The target was Ribonuclease 3.

Target sequence: MKEEEKLTEFQKLIDYKFNNEALLAQALYTAKYGNFNNQRKHCKEFSTIGDIVLKLILALKEYDDGIRTPEGITVSKQMLESNETFKKIALTEFSLDKYVTSMNDEDLVESIILADIFEAIAGAMFLDSNRDYLTVQEKIVNKFYDKYKSEFYK

Starting binder sequence: MKTFEELLEELKEIYREMKEQGAPETNIKLAKWPIKFAEWMAKEGKADDPETIRKMREVVRLLRKLL

The predicted pose of the binder on its target:
Amino acid sequence: MKEEEKLTEFQKLIDYKFNNEALLAQALYTAKYGNFNNQRKHCKEFSTIGDIVLKLILALKEYDDGIRTPEGITVSKQMLESNETFKKIALTEFSLDKYVTSMNDEDLVESIILADIFEAIAGAMFLDSNRDYLTVQEKIVNKFYDKYKSEFYK
Amino acid sequence: MKTFEELLEELKEIYREMKEQGAPETNIKLAKWPIKFAEWMAKEGKADDPETIRKMREVVRLLRKLL
């Protein structure tokens, strides 16, 4: 699948059309791919921002769910913010293994690369939406939050 | 350093104590979550993951403060 087709299909999957598609393309580049093929521009430029934005949204959703102690919010976030949880979300809810641009020798499933990419997409969307965390909440977090919380609470 | 299995047993003990003491339902649910997470990680073959063990240690510490 050509990169342009990947970007179009992924934007339909998340129901969000990037104003600057170059941000999405870069968010989907592994560090290894970007270092060798894209002038060292890759997902990690956005992943720290995305991590912070996702943590803010998750904390707010836990607060709205009635968890009002610092201990409770922190405990609740530990399950949702793990690299293994983000990797599972990336695979099951976003099919990210189909859209990532990587080197041929990279194992996307057995590493945390997809967790980094997932964070990077959130960061890229935050930047592309003019720093609107509510867009990231609607298009990314709301697709997995109730499912994962319901499964762990059972 | 505690093992994954020791930390999982501590989480179960905290959960039982909260139920026996009649802790608030939100606290009981909070104590249950890490048990389910740890069991999922063990099922995935990730019980020795350093991030998971670090998170379990912190969760045990925080949940004891809620007892």

All structures and outcomes here were computed predictions, and none was checked by experiment.

## Mutant 1: L63F

In the starting design, the first reference, L63 of binder helix 3 rested against target V75. Following L63F, the target was predicted to be bound less well. The mutant had no reliable docked position, so its contacts could not be read. A phenylalanine ring may have been too bulky for the space beside V75.

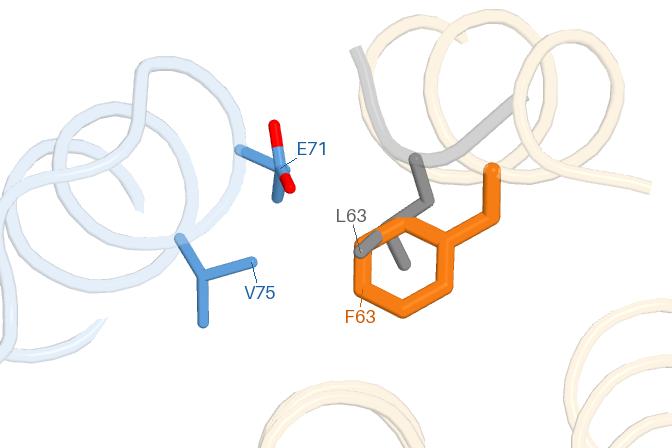
L63F near target E71 and V75, with the old side chain gray, the new one orange and target residues blue. Dashes in these pictures mark polar contacts in a single prediction; some don't hold up in repeat predictions, and the text doesn't count them.

## Mutant 2: W33I/F37L

Both positions lay in binder helix 2, where W33 touched target S76, M79 and K149, and F37 touched M79 and S82. Predicted affinity for W33I/F37L fell sharply. No trustworthy binding arrangement emerged. Shrinking both aromatic residues probably left M79 poorly covered, though neither replacement could be blamed individually.

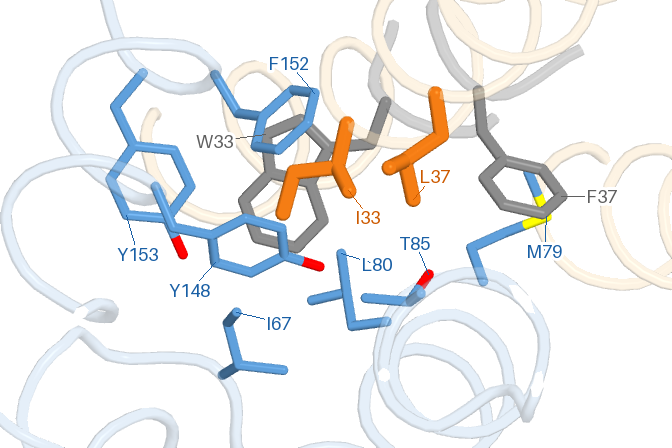
W33I/F37L with target residues including M79, L80, Y148 and F152.

## Mutant 3: K29R/K55R

K29 in binder helix 2 had no consistent partner, while K55 in helix 3 hydrogen-bonded to target Q78 and lay against Q78 and S82. Modelled binding after K29R/K55R improved, and this mutant became the reference.

R55 hydrogen-bonded to the target backbone at Q78 and E81 and still touched S82. Binder E58 gained contact with Q78, while E51 left N83 and V59 left V75. R29 sat near target K149, a pairing of like charges. Arginine's ability to donate several hydrogen bonds made R55 the likelier source of the gain, but the two replacements were not separated.

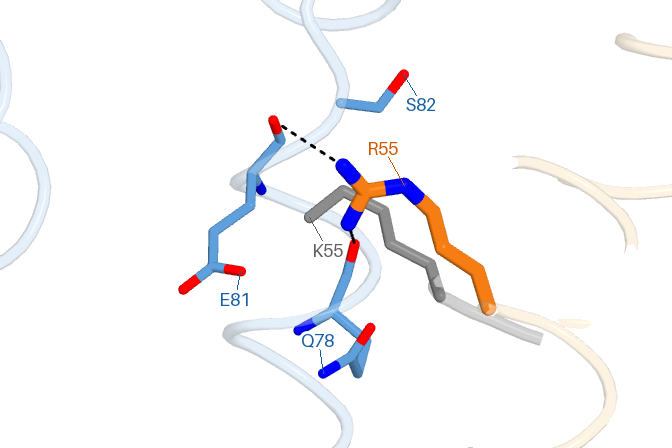
K55R with target Q78, E81 and S82.

## Mutant 4: T26V

T26 in binder helix 2 touched G66 in a target loop. Relative to the reference, T26V made the predicted interaction stronger, and it was kept.

V26 leaned on target I67 instead. Valine has nearly the shape of threonine, with a methyl in place of the hydroxyl, which probably suited this hydrophobic neighbour. Binder K32 also reached target K154, and R29 was no longer close to K149, although the W33 contact with Y148 and the E58 contact with Q78 disappeared.

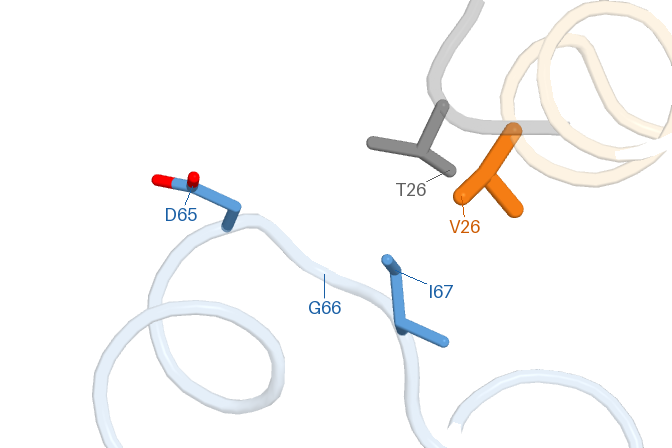
T26V with target D65, G66 and I67.

## Mutant 5: W40F

W40 in binder helix 2 spread across target E84, T85 and K88. W40F weakened the computed affinity, and the reference stayed as it was.

F40 retained K88 and picked up F152 but lost E84 and T85. Binder K46 came to rest on E84, and W33 lost target L80. A single ring probably could not cover this stretch of target helix as fully as tryptophan's fused rings.

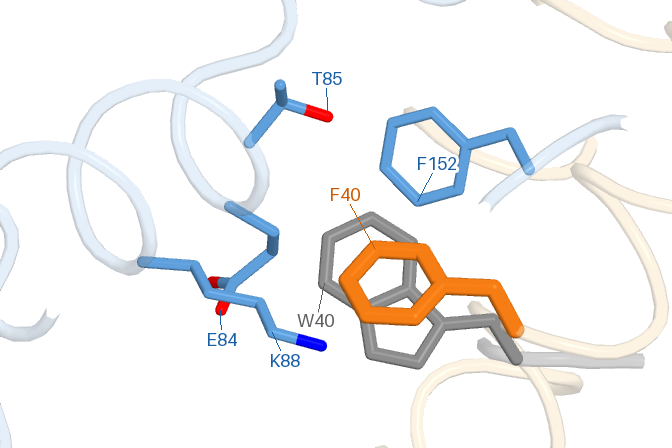
W40F with target E84, T85, K88 and F152.

## Mutant 6: L62F

L62 in binder helix 3 sat among target E71, T74 and V75. With L62F, predicted binding went down steeply.

F62 still met E71 and T74 but no longer V75, the most hydrophobic of the three. The rigid ring seemed too large to settle into the space that leucine had occupied.

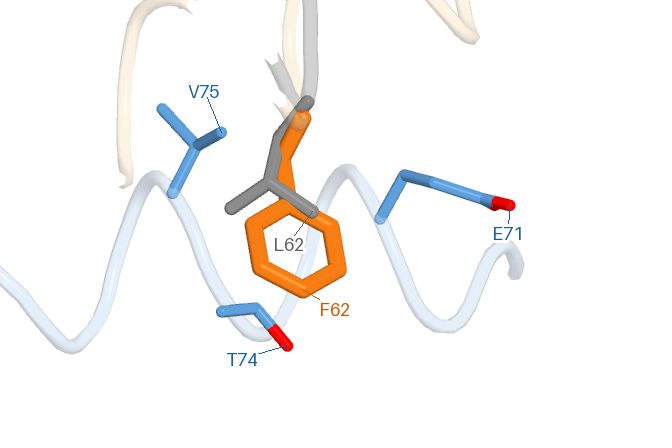
L62F with target E71, T74 and V75.

## Mutant 7: K46E/L66I

K46, in the binder loop between helices 2 and 3, formed a salt bridge with target E84. L66, near the end of helix 3, touched target T69 and E71. Following K46E/L66I, the target was expected to be bound far less well.

The model could not place this binder with confidence. Turning a salt bridge into two neighbouring negative charges was a plausible cause, but isoleucine, which branches close to the backbone and favors helices less than leucine, may also have contributed.

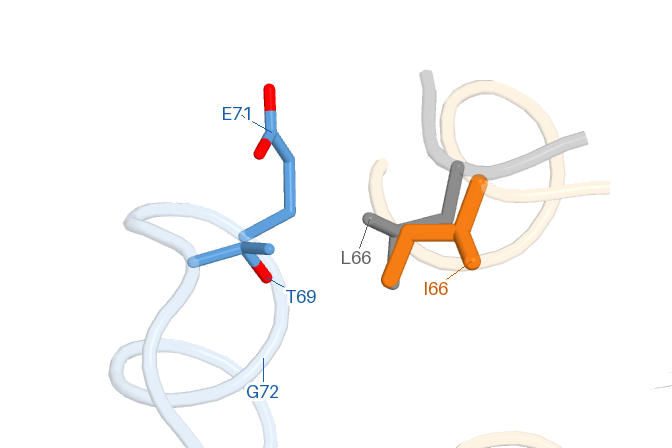
L66I with target T69, E71 and G72.

## Mutant 8: P34E

P34 in binder helix 2 lay against target M79. Predicted affinity for the P34E variant went down.

E34 touched both V75 and M79, while binder K32 lost its hold on target K154 and W33 lost S76. The added contact put a carboxylate between hydrophobic side chains, where it would probably shed water without finding a compensating partner.

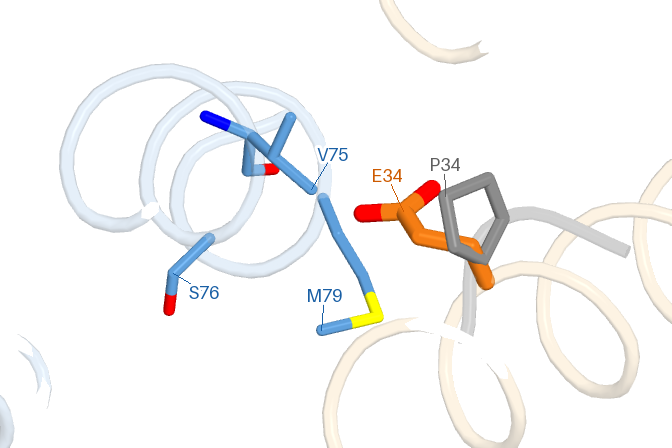
P34E with target V75, S76 and M79.

## Mutant 9: W40Y/V59T

Binder W40 covered target E84, T85 and K88, and V59 in helix 3 touched V75 and Q78. Computed binding after W40Y/V59T was reduced.

Y40 contacted K88 and Y153 but, like phenylalanine before it, gave up E84 and T85. T59 kept V75 and hydrogen-bonded to Q78. Nearby binder residues rearranged, with K32 losing target K154 and W33 trading F152 for Y148. The smaller ring was again a likely cost, though a polar threonine beside V75 could have been another.

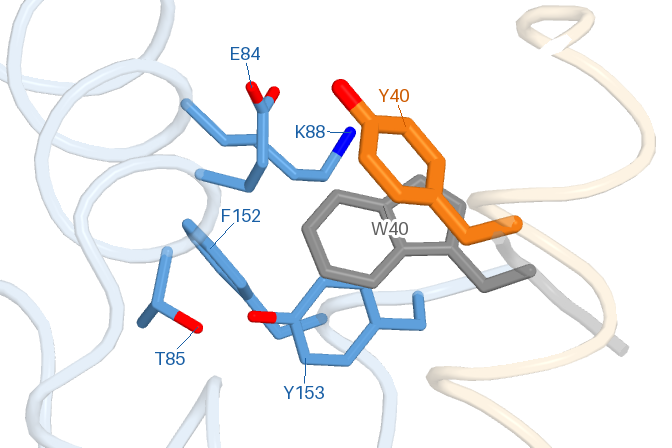
W40Y with target E84, T85, K88, F152 and Y153.

## Mutant 10: L66F

Binder L66 lay against target T69 and E71. Relative to the reference, L66F made the modelled interaction weaker.

F66 held only E71. Leucine apparently fitted the target loop at T69 better than a flat ring did. This was the third helix 3 leucine, after L63 and L62, at which phenylalanine lowered predicted binding.

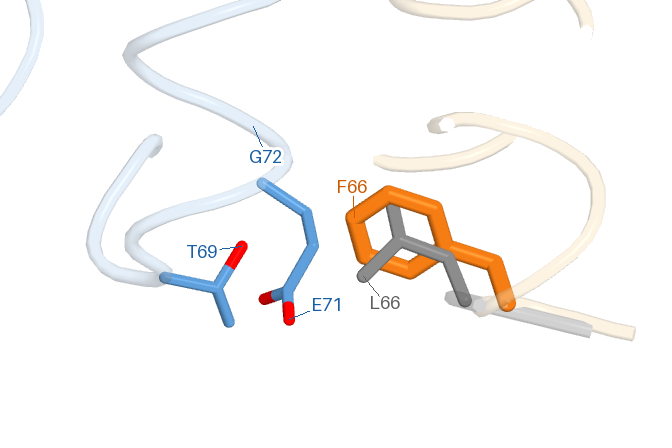
L66F with target T69, E71 and G72.

## Mutant 11: L30M/V59A

L30 in binder helix 2 touched target I67 and G72, and V59 touched V75 and Q78. The L30M/V59A pair weakened predicted affinity.

M30 kept only G72, and A59 hardly reached either former partner. Binder P34 shifted from M79 to V75, and R55 exchanged a hydrogen bond to Q78 for a salt bridge with E81. Both replacements thinned the hydrophobic packing, so either could have explained the decline.

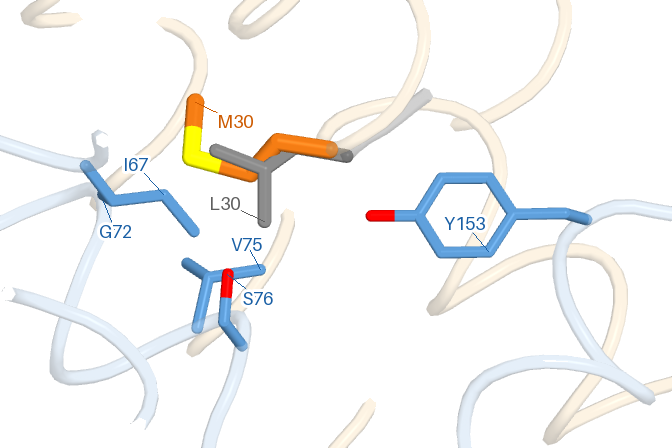
L30M with target residues including I67, G72, V75 and S76.

## Mutant 12: R55N

Binder R55 hydrogen-bonded to both the backbone and side chain of target Q78 and lay against Q78, M79 and S82. With R55N, expected binding went down.

N55 only grazed Q78 and M79, and binder V59 also lost Q78. New contacts from L30 to target S76 and from K46 to E84 did not compensate. Asparagine can donate hydrogen bonds but was probably too short to deliver them here.

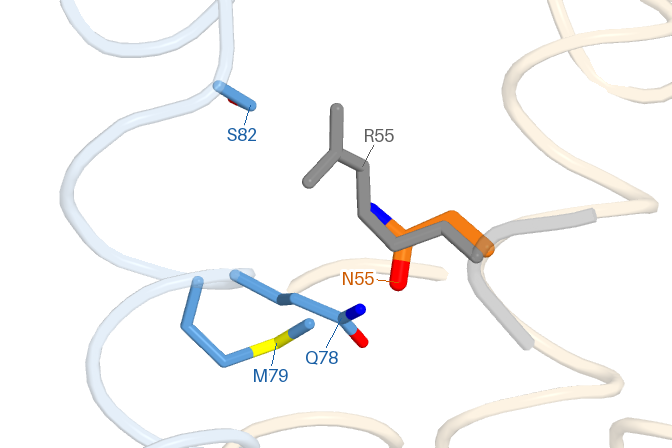
R55N with target Q78, M79 and S82.

## Mutant 13: W33M/P34A/L62P

In binder helix 2, W33 touched target S76, M79, L80, F152 and Y153, and P34 touched M79. In helix 3, L62 touched E71, T74 and V75. Following W33M/P34A/L62P, the target was predicted to be bound better, and this mutant became the reference.

M33 lay against M79 and Y148, A34 only brushed M79, and P62 kept all three of leucine's partners. Binder F37 and W40 both gained target Y153 and E58 regained Q78, while K32 lost K154 and L66 lost T69.

The slimmer methionine may have let Y153 approach the remaining aromatic residues, and removing P34 may have steadied helix 2. Proline usually disturbs a helix, but at position 62 it preserved the V75 contact that phenylalanine had lost. None of the three replacements could be credited alone.

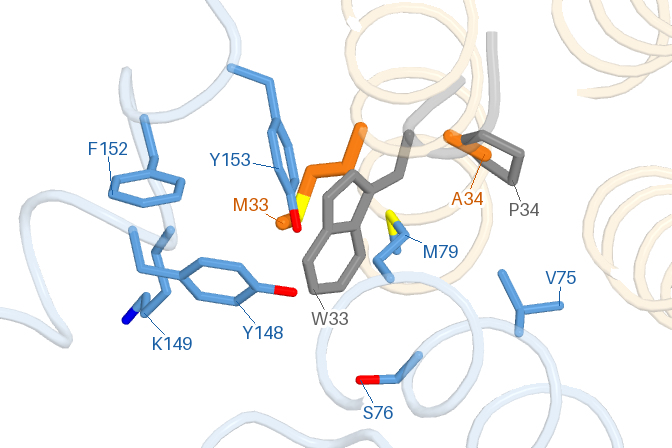
W33M/P34A with target residues including M79, Y148, F152 and Y153.

## Mutant 14: E58V

E58 in binder helix 3 rested on target Q78. Predicted affinity for the E58V variant dropped.

V58 still touched Q78, while binder V59 gained V75 and L30 lost I67. These contacts did not clearly explain the result, although valine's poorer helix propensity may have mattered.

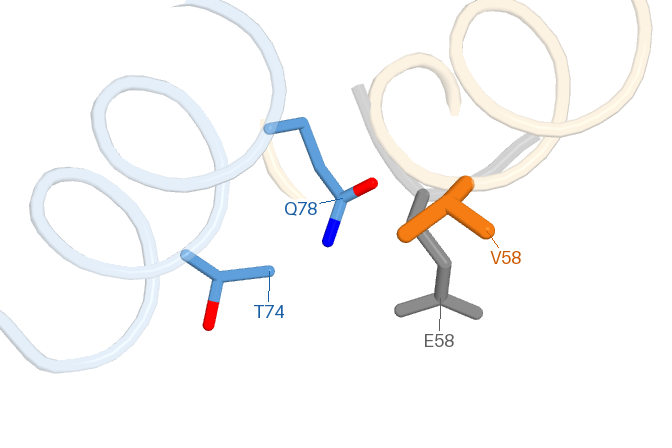
E58V with target T74 and Q78.

## Mutant 15: E44K

E44 in binder helix 2 made no lasting contact with the target. Modelled binding after E44K improved, and the replacement was carried forward.

K44 lay along target E84 and formed a salt bridge with it. Binder R55 gained a hydrogen bond to the E81 backbone, while W40 lost T85. Reversing the charge probably turned an unhelpful neighbour of E84 into an attractive one.

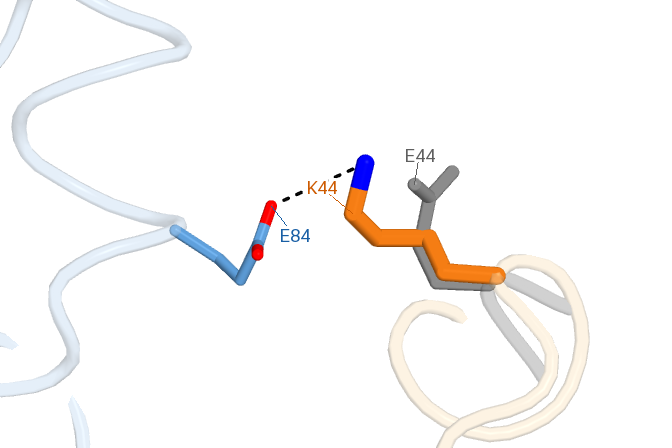
E44K with target E84.

## Mutant 16: R29N/L30E/K44R

In binder helix 2, R29 hydrogen-bonded to the backbone of target D65, L30 touched I67 and G72, and K44 paired with E84. Relative to the reference, R29N/L30E/K44R made the predicted interaction much weaker.

N29 had no regular partner. E30 hydrogen-bonded to S76 but placed its charge against hydrophobic I67 and V75. R44 kept the E84 salt bridge while approaching the target's positive K87. Burying a glutamate looked the most costly, though all three replacements had plausible drawbacks.

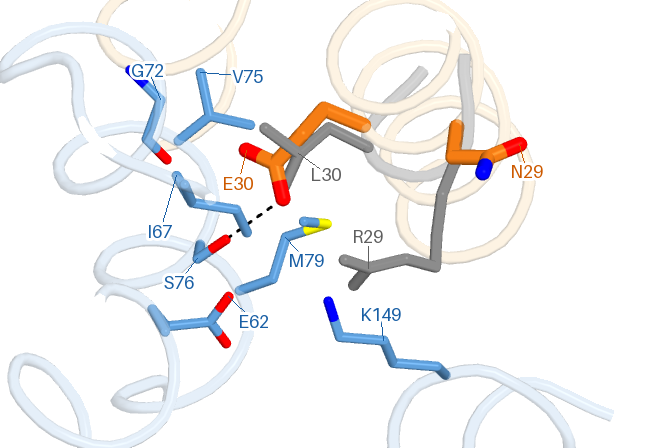
R29N/L30E with target residues including I67, G72, V75 and S76.

## Mutant 17: R55E

Binder R55 hydrogen-bonded to the target backbone at Q78 and E81 and lay against Q78 and S82. R55E weakened the computed affinity, leaving the reference unchanged.

E55 touched and hydrogen-bonded to S82 alone, and binder L66 regained target T69. Glutamate cannot ordinarily donate hydrogen bonds to backbone carbonyls, and it brought a negative charge toward E81. As with asparagine, losing arginine's long reach and donor groups was the likely cost.

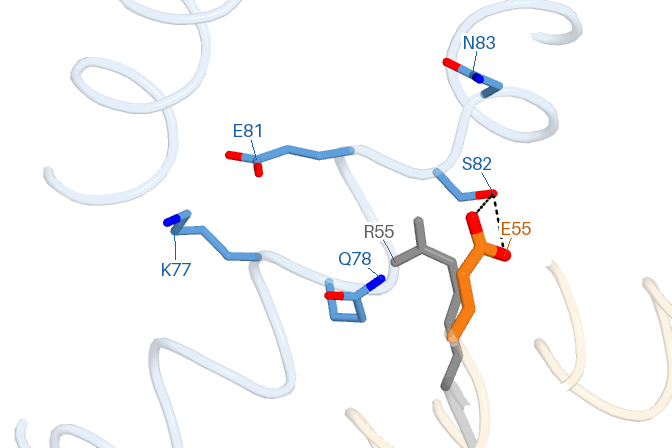
R55E with target K77, Q78, E81, S82 and N83.

## Final design and preferences of the target

The best design was mutant 15, carrying T26V/K29R/W33M/P34A/E44K/K55R/L62P. It was predicted to bind far better than the starting design, with a confidently modelled interface.

Final binder sequence: MKTFEELLEELKEIYREMKEQGAPEVNIRLAKMAIKFAEWMAKKGKADDPETIRRMREVVRPLRKLL

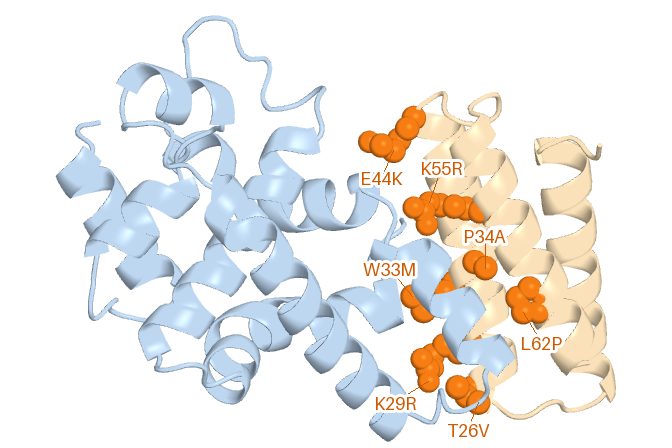
The final complex, with the target pale blue, the binder pale orange and side chains that differ from the start shown as orange spheres.

Along binder helix 2, the predictions favored hydrophobic side chains: V26 and L30 against target I67, M33 and F37 over M79 and Y153, and a full-sized tryptophan at 40 across E84, K88 and Y153. Along helix 3, they favored nonaromatic hydrophobic residues, with V59 beside target Q78 and P62, L63 and L66 against the patch formed by E71, T74 and V75. The evidence for M33, A34 and P62 came only from their combination.

The favored polar contacts came from long, positive binder side chains. K44 and K46 paired with target E84, R55 hydrogen-bonded to the backbone at Q78 and E81, and R29 reached the backbone of D65.

The predictions argued against phenylalanine at binder positions 62, 63 and 66, a smaller ring at 40, glutamate at 34, valine at 58, and a short or acidic residue at 55. With less certainty, because the replacements came in groups, they also disfavored glutamate at 30 or 46, threonine or alanine at 59, and putting branched aliphatic residues at both 33 and 37.